Student: The site on the copper chaperone PCu(A)C from Alphaproteobacteria mixes exposed aromatic rings with charged arginines and glutamates. How can a nanobody cover the greasy parts while satisfying the polar ones?

The target sequence is: MDYGNSQRRWLTMAIVLAWRAVSSRSAAAQDRLPVPLVVSGAWAQAVPPEARESKGFVIVRNTGTTMDRLVSAWSPDVETVRLRERDPVSATEFRPAAEGLPVPTDGTLTMEAEGPHLALNGLRQPLRSGDMIRVFLRFERAGEIAVELRGHDH

The starting nanobody is: QVQLQESGGGLVQPGGSLRLSCAASGFTFSSSSMYWVRQAPEKGLEWVSTIFSVQGSTYYKDSVKGRFTVSRDNAKNTLYLQMNSLKPEDAAQYYCATGDPSGRPFGYRGQGTQVTVSS

The predicted pose of the binder on its target:
């Protein structure tokens, strides 16, 4: 578990109106969950040092018999993480994934720059090739999964 | 109604130790991820630690890793933070937190407990 130290400050905890991953599993409680997810291919686009935004990507395989859904994500290394998907009406635009991103039974959610992805907004530290961003992914059924996104040029 | 109440703060010398507690009620504690966050005067809210509900995996801000240990007792609905080798930089108001229905990870927080480190 290599976590970069990039936490400075954030004030995004506005009042109303203001994640497991490849980690090991606990015993009995974990074994009763119906949706086993495997997360891989975790990376983020390296960006120039003054950039405040980037994109992150994971591959989520669902080996279970029930669909799951990635419903939100957060990171201590950025101000916000948002889920984006291709606009079904406009092939050139993205929109918020308001219903989350589905992970089909016996299937895979694959993120990519021209498809579903994590919008990383408000980078707290430079994101260069080889740098790491910690992200916590919240799934509707599986709960929270921690991943590390490695900065990569492509 | 979600309620979180932190306790165990106080004044300690550099290198000293404190153990924080957080009593939780009004939600299913044993199925919720829990967080410690802190805020120094005139500073923003800073993530310190995460503990998952199911596997109990723990995660730490780099500057506290090896010195702080988060733990939970689901039978008592209580979250803990053992803080060792305290430094002046650790002085802050400490809050326990959990996600709210809108998906904000620190959407529910208690009133906090003050940790002061003085030479």
């Amino acid at each position: 578990m290599d976590y970069g130290n990039s936490q400075r400050r954030w004030l995004t905890m506005a009042i109303v109106l203001a994640w497991r991953a490849v980690s090991s599993r606990s015993a009995a409680a974990q074994d009763r969950l119906p949706v086993p997810l495997v997360v891989s291919g975790a990376w983020a686009q390296a960006v120039p040092p003054e950039a405040r935004e980037s994109k992150g990507f994971v591959i989520v395989r669902n080996t279970g018999t029930t669909m799951d859904r990635l419903v939100s994500a957060w990171s201590p290394d950025v101000e916000t993480v948002r889920l984006r998907e291709r606009d079904p009406v406009s092939a050139t635009e993205f929109r918020p994934a308001a219903e989350g991103l589905p992970v089909p039974t016996d299937g895979t959610l694959t993120m990519e720059a021209e498809g579903p992805h994590l919008a990383l907004n408000g980078l707290r530290q430079p994101l260069r090739s080889g740098d790491m961003i910690r992200v916590f992914l919240r799934f509707e059924r599986a709960g929270e999964i921690a991943v590390e996104l490695r900065g990569h040029d492509h | 109604q979600v309620q979180l109440q932190e306790s165990g703060g106080g004044l300690v010398q550099p290198g000293g130790s404190l153990r924080l507690s957080c009593a939780a009620s009004g939600f299913t504690f044993s199925s919720s991820s829990m967080y410690w966050v802190r805020q120094a005067p005139e500073k923003g809210l800073e993530w310190v630690s995460t503990i998952f509900s199911v596997q109990g995996s723990t995660y730490y801000k780099d500057s506290v890793k090896g010195r702080f240990t988060v733990s939970r007792d689901n039978a008592k609905n209580t979250l803990y933070l053992q803080m060792n080798s305290l430094k002046p930089e650790d002085a802050a108001q400490y809050y326990c937190a959990t996600g709210d229905p809108s998906g904000r990870p620190f959407g529910y927080r208690g009133q906090g407990t003050q940790v002061t480190v003085s030479s």

Tutor: We can compare candidates, each one replacement away from the incumbent, the best design so far. All structures here are computed, and the binding verdicts come from them, not from measurements. Numbering runs sequentially along each chain, without an antibody scheme.

At the start, the binder's Y35, W47, P105 and F106 gather around target W74, while its T50, F52 and Y59 meet target F136. Binder S33 and Y35 hydrogen-bond to target E144.

Student: What comes of Y to F at position 35, in CDR1?

Tutor: Predicted binding is greatly reduced, and no reliable complex emerges. Phenylalanine keeps the ring that lies against target W74 but lacks the hydroxyl that bonds to E144, which suggests that this bond matters.

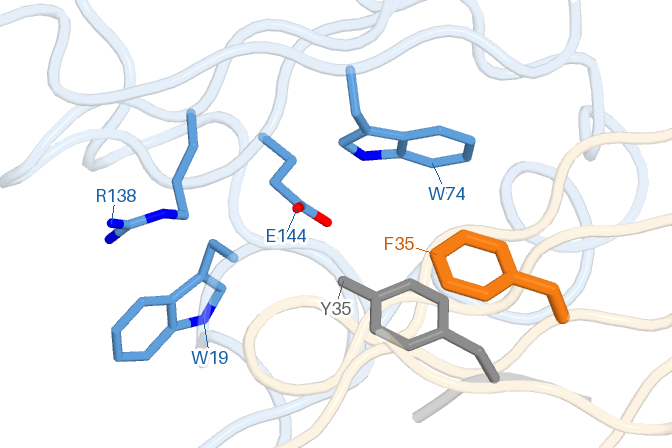
Y to F at position 35 near target W74 and E144, with the old side chain gray, the new one orange and target residues blue. Each close-up shows one of several predicted models, with close polar atoms joined by dashes; the text follows the consensus of the predictions, so the two can differ.

Student: And Y to H at position 59, in CDR2?

Tutor: That reduces predicted binding. Histidine touches target F136 and A146 as tyrosine does, though the binder shifts. A smaller, more polar ring probably covers this nonpolar patch less well.

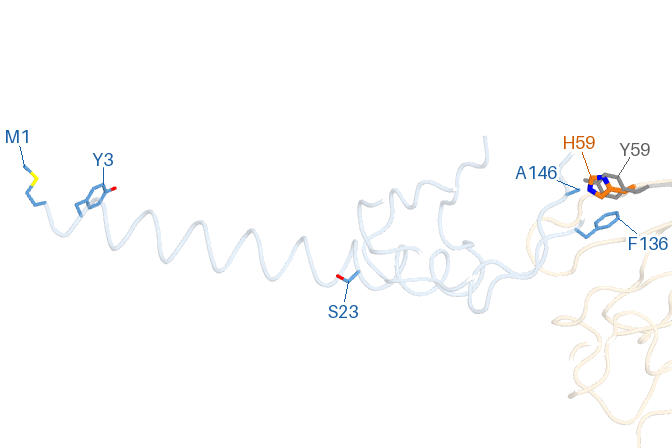
Y to H at position 59, with target F136 and A146.

Student: What about G to H at position 99, in CDR3?

Tutor: Predicted binding is improved, and this candidate becomes the incumbent. Glycine only grazes target R138, whereas histidine rests against both R138 and E144 in an adjusted pose. A polar ring seems to suit the space beside these charged residues.

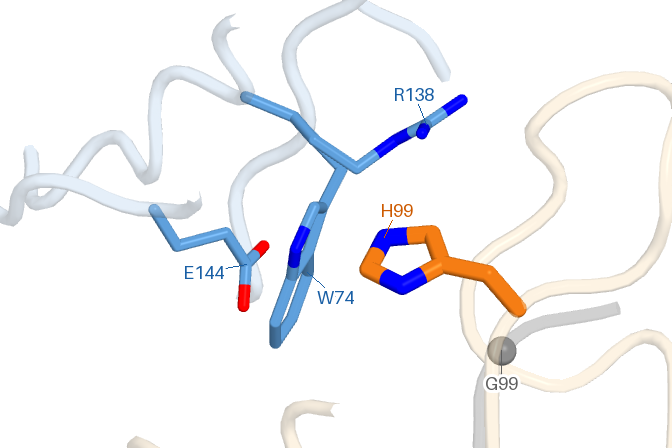
G to H at position 99, with target W74, R138 and E144.

Student: How does F to W at position 52, in CDR2, fare?

Tutor: It sharply reduces predicted binding. Phenylalanine fits against target F136, E144, I145 and A146, but with tryptophan the binder cannot be placed with confidence. The double ring may be too bulky.

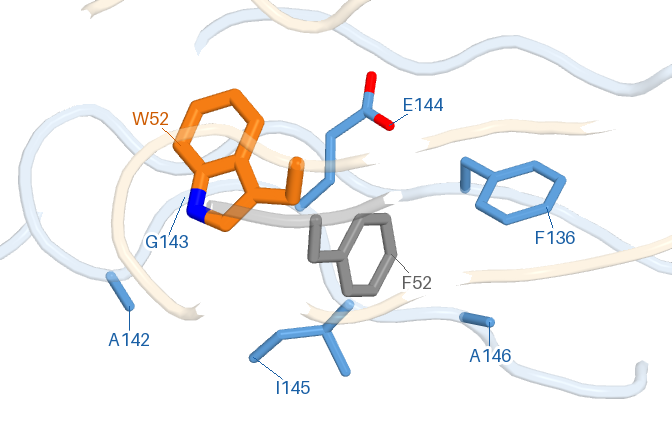
F to W at position 52, with target F136, E144, I145 and A146.

Student: Take T to W at position 50, also in CDR2.

Tutor: Predicted binding is much reduced. The small threonine sits against target F136, and the tryptophan candidate has no dependable pose. Crowding in the middle of the interface is a likely cause.

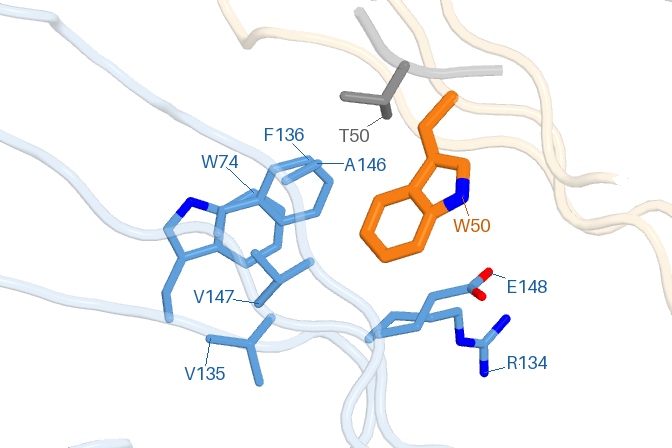
T to W at position 50, with target W74, R134 and F136.

Student: What happens with S to D at position 33, in CDR1?

Tutor: Here predicted binding is strongly reduced, leaving no trustworthy arrangement to inspect. Serine hydrogen-bonds to target E144. Aspartate would replace that donor with a negative charge, which presumably repels the glutamate.

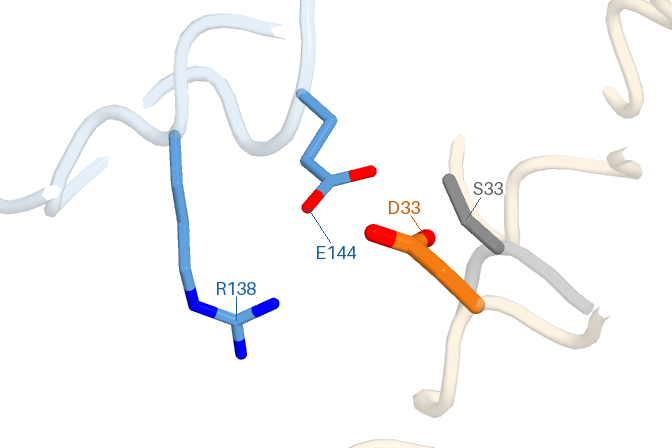
S to D at position 33, with target R138 and E144.

Student: And F to K at position 52?

Tutor: Predicted binding is greatly reduced, with no convincing complex. Lysine might seem a partner for target E144, but phenylalanine also touches the nonpolar F136, I145 and A146. Burying a charge there probably costs more than any pairing returns.

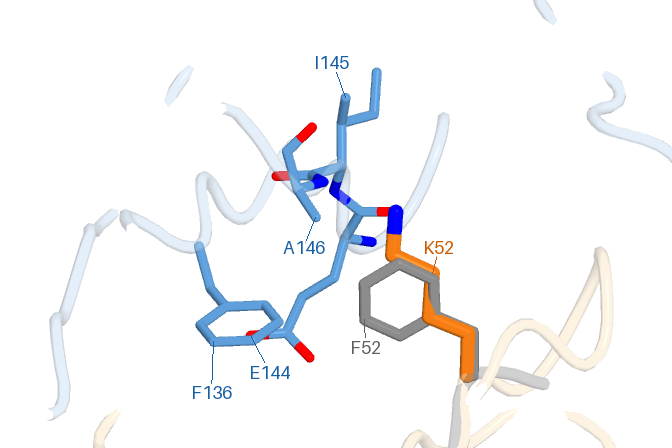
F to K at position 52, laid onto the earlier design's pose, with target F136, E144, I145 and A146.

Student: What does S to A at position 53, in CDR2, do?

Tutor: It leaves predicted binding essentially unchanged. Neither residue makes a consistent contact with the target, so the hydroxyl appears dispensable. The incumbent keeps S53.

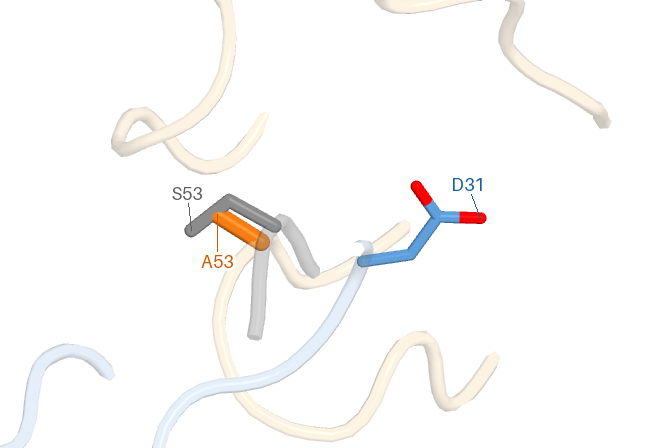
S to A at position 53, with target D31.

Student: How about Y to E at position 35?

Tutor: Predicted binding is severely reduced, and the binder's placement becomes uncertain. Glutamate gives up both the ring against target W74 and the donor to E144, and it probably adds repulsion between two acids.

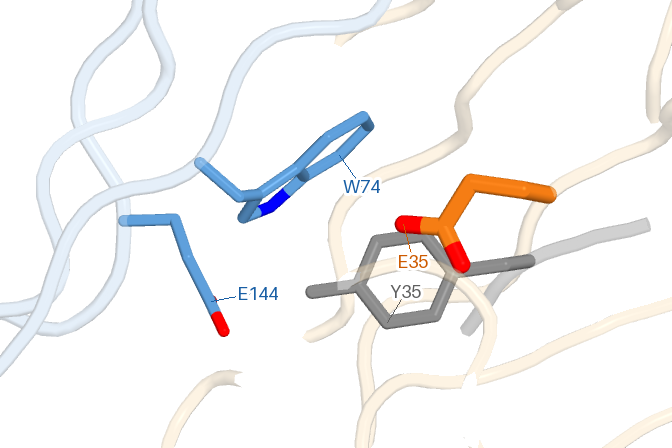
Y to E at position 35, with target W74 and E144.

Student: What follows from P to L at position 105, in CDR3?

Tutor: That replacement greatly reduces predicted binding. Proline lies against target W74, while the leucine candidate yields no reliable pose. Proline rings often sit well on aromatic faces and also stiffen loops, so either property could be what is missed.

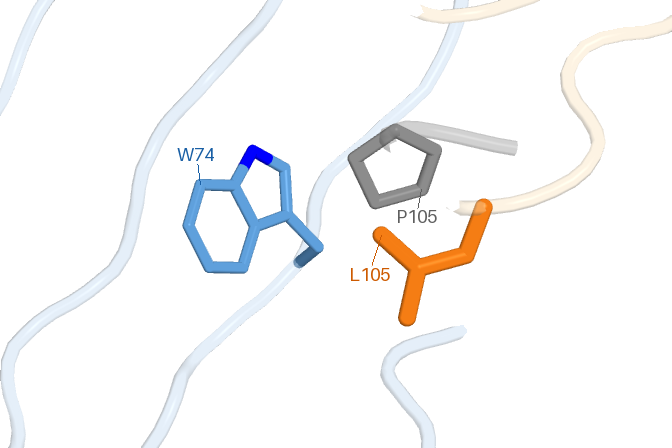
P to L at position 105, laid onto the earlier design's pose, with target W74.

Student: And F to L at position 52?

Tutor: Predicted binding is improved, so L52 joins H99 in the incumbent. The binder shifts, and leucine keeps the contacts with target F136 and E144 while giving up I145 and A146. Those losses do not explain a gain by themselves. Perhaps a smaller nonpolar side chain lets the surrounding interface settle better.

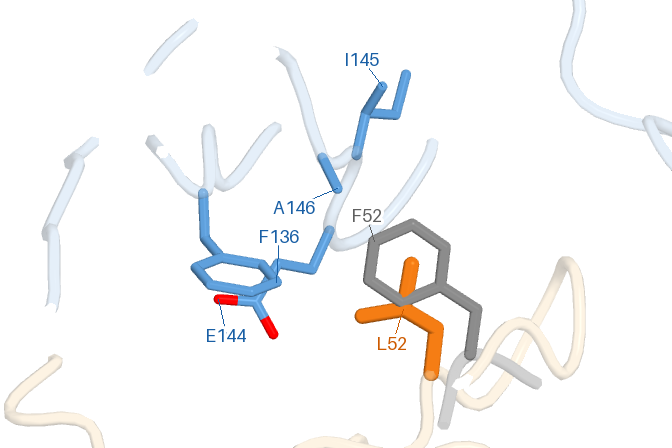
F to L at position 52, with target F136, E144, I145 and A146.

Student: What is the result of Y to G at position 59?

Tutor: Predicted binding is reduced by a wide margin. The contacts with target F136 and A146 vanish with the side chain, and the pose changes. Alongside the milder loss with histidine, this suggests that covering the patch matters.

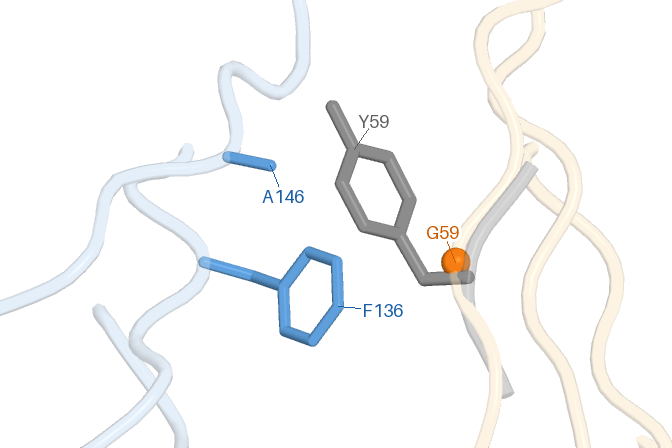
Y to G at position 59, with target F136 and A146.

Student: Consider T to V at position 50.

Tutor: This candidate has reduced predicted binding. Valine is about the size of threonine and still touches target F136, but the binder moves and its framework W47 loses contact with target R134. The threonine hydroxyl may help set the local geometry, although it shows no hydrogen bond to the target.

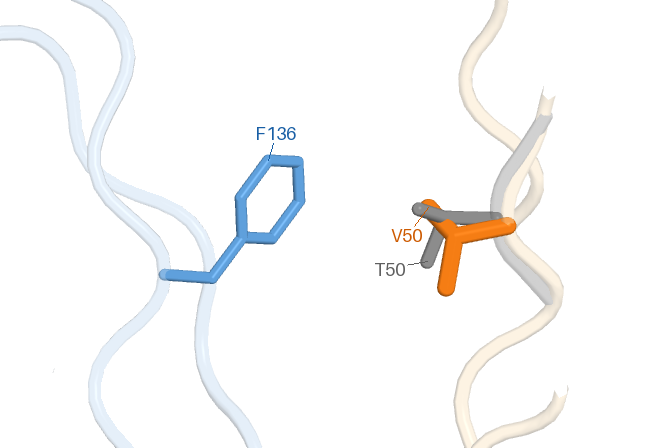
T to V at position 50, with the old binder laid onto the new pose beside target F136.

Student: What about L to Y at position 52?

Tutor: Predicted binding is sharply reduced. Leucine's fit against target F136 and E144 gives way to a complex too uncertain to interpret. Tyrosine adds both bulk and a polar group, and the replacements here together point to a tight space that prefers a modest nonpolar residue.

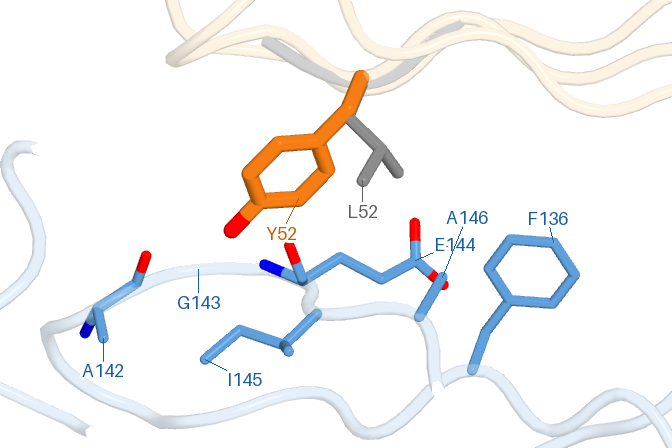
L to Y at position 52, laid onto the earlier design's pose, with target F136, E144, I145 and A146.

Student: And G to Y at position 103, in CDR3?

Tutor: It improves predicted binding and is carried forward. Glycine only brushes target S72 and R138, while tyrosine lies against V71 and R138. The pose adjusts, and binder Y35 now also presses against target E144. The ring plausibly helps by covering the valine and offering a flat face to the arginine.

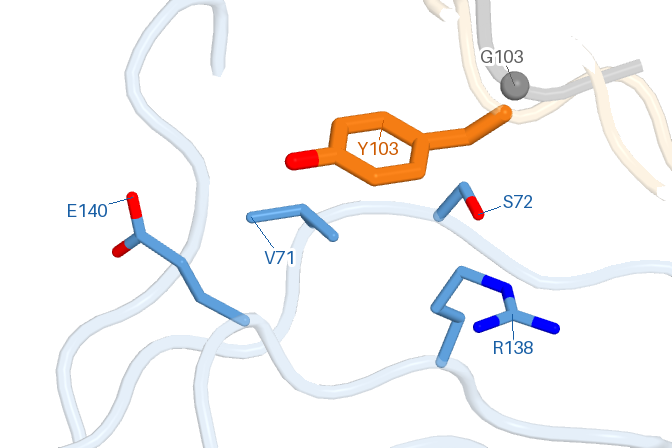
G to Y at position 103, with target V71, S72, R138 and E140.

Student: Which candidate stands highest overall?

Tutor: The one combining H99, L52 and Y103. Its predicted binding is greatly improved over the start, and its interface is modelled with confidence.

Its sequence is: QVQLQESGGGLVQPGGSLRLSCAASGFTFSSSSMYWVRQAPEKGLEWVSTILSVQGSTYYKDSVKGRFTVSRDNAKNTLYLQMNSLKPEDAAQYYCATHDPSYRPFGYRGQGTQVTVSS

In this complex, binder H99 hydrogen-bonds to target R138, and binder L52 retains its contact with target E144 but not F136. Binder V54 touches target V35, and binder D62 forms a salt bridge with target R134.

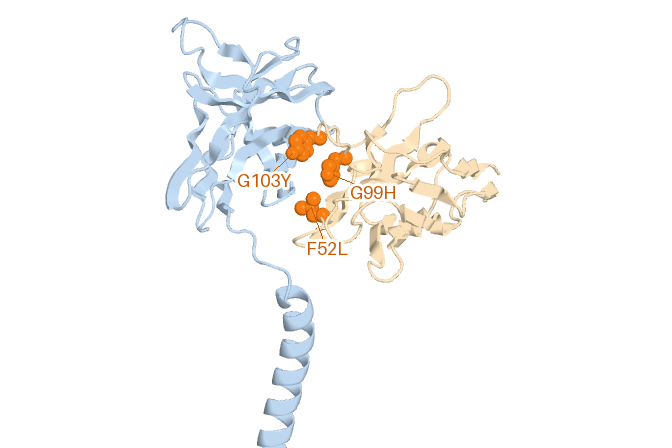
The whole final complex, with the target pale blue, the binder pale orange and side chains that differ from the start as orange spheres.

Student: So what does this target want from a binder?

Tutor: The predictions favor close cover of its two aromatic residues. Target W74 takes the rings of binder Y35, W47, P105 and F106, while target F136 takes W47, a small T50 and a full tyrosine at 59. The case for W47 and F106 rests on contacts alone, since no candidate varies them.

For target E144, the predictions favor neutral hydroxyl donors at binder positions 33 and 35, with a compact nonpolar leucine at 52. Around target R138, they prefer histidine at 99 and tyrosine at 103 to glycine.

They argue against acids at binder positions 33 and 35, tryptophan at 50, and lysine or the larger aromatics at 52. They also disfavor removing the hydroxyl at 35 or 50, shrinking Y59, or exchanging P105 for leucine. Added bulk appears to help where the binder scarcely reaches the target, and to hurt where the fit is already close.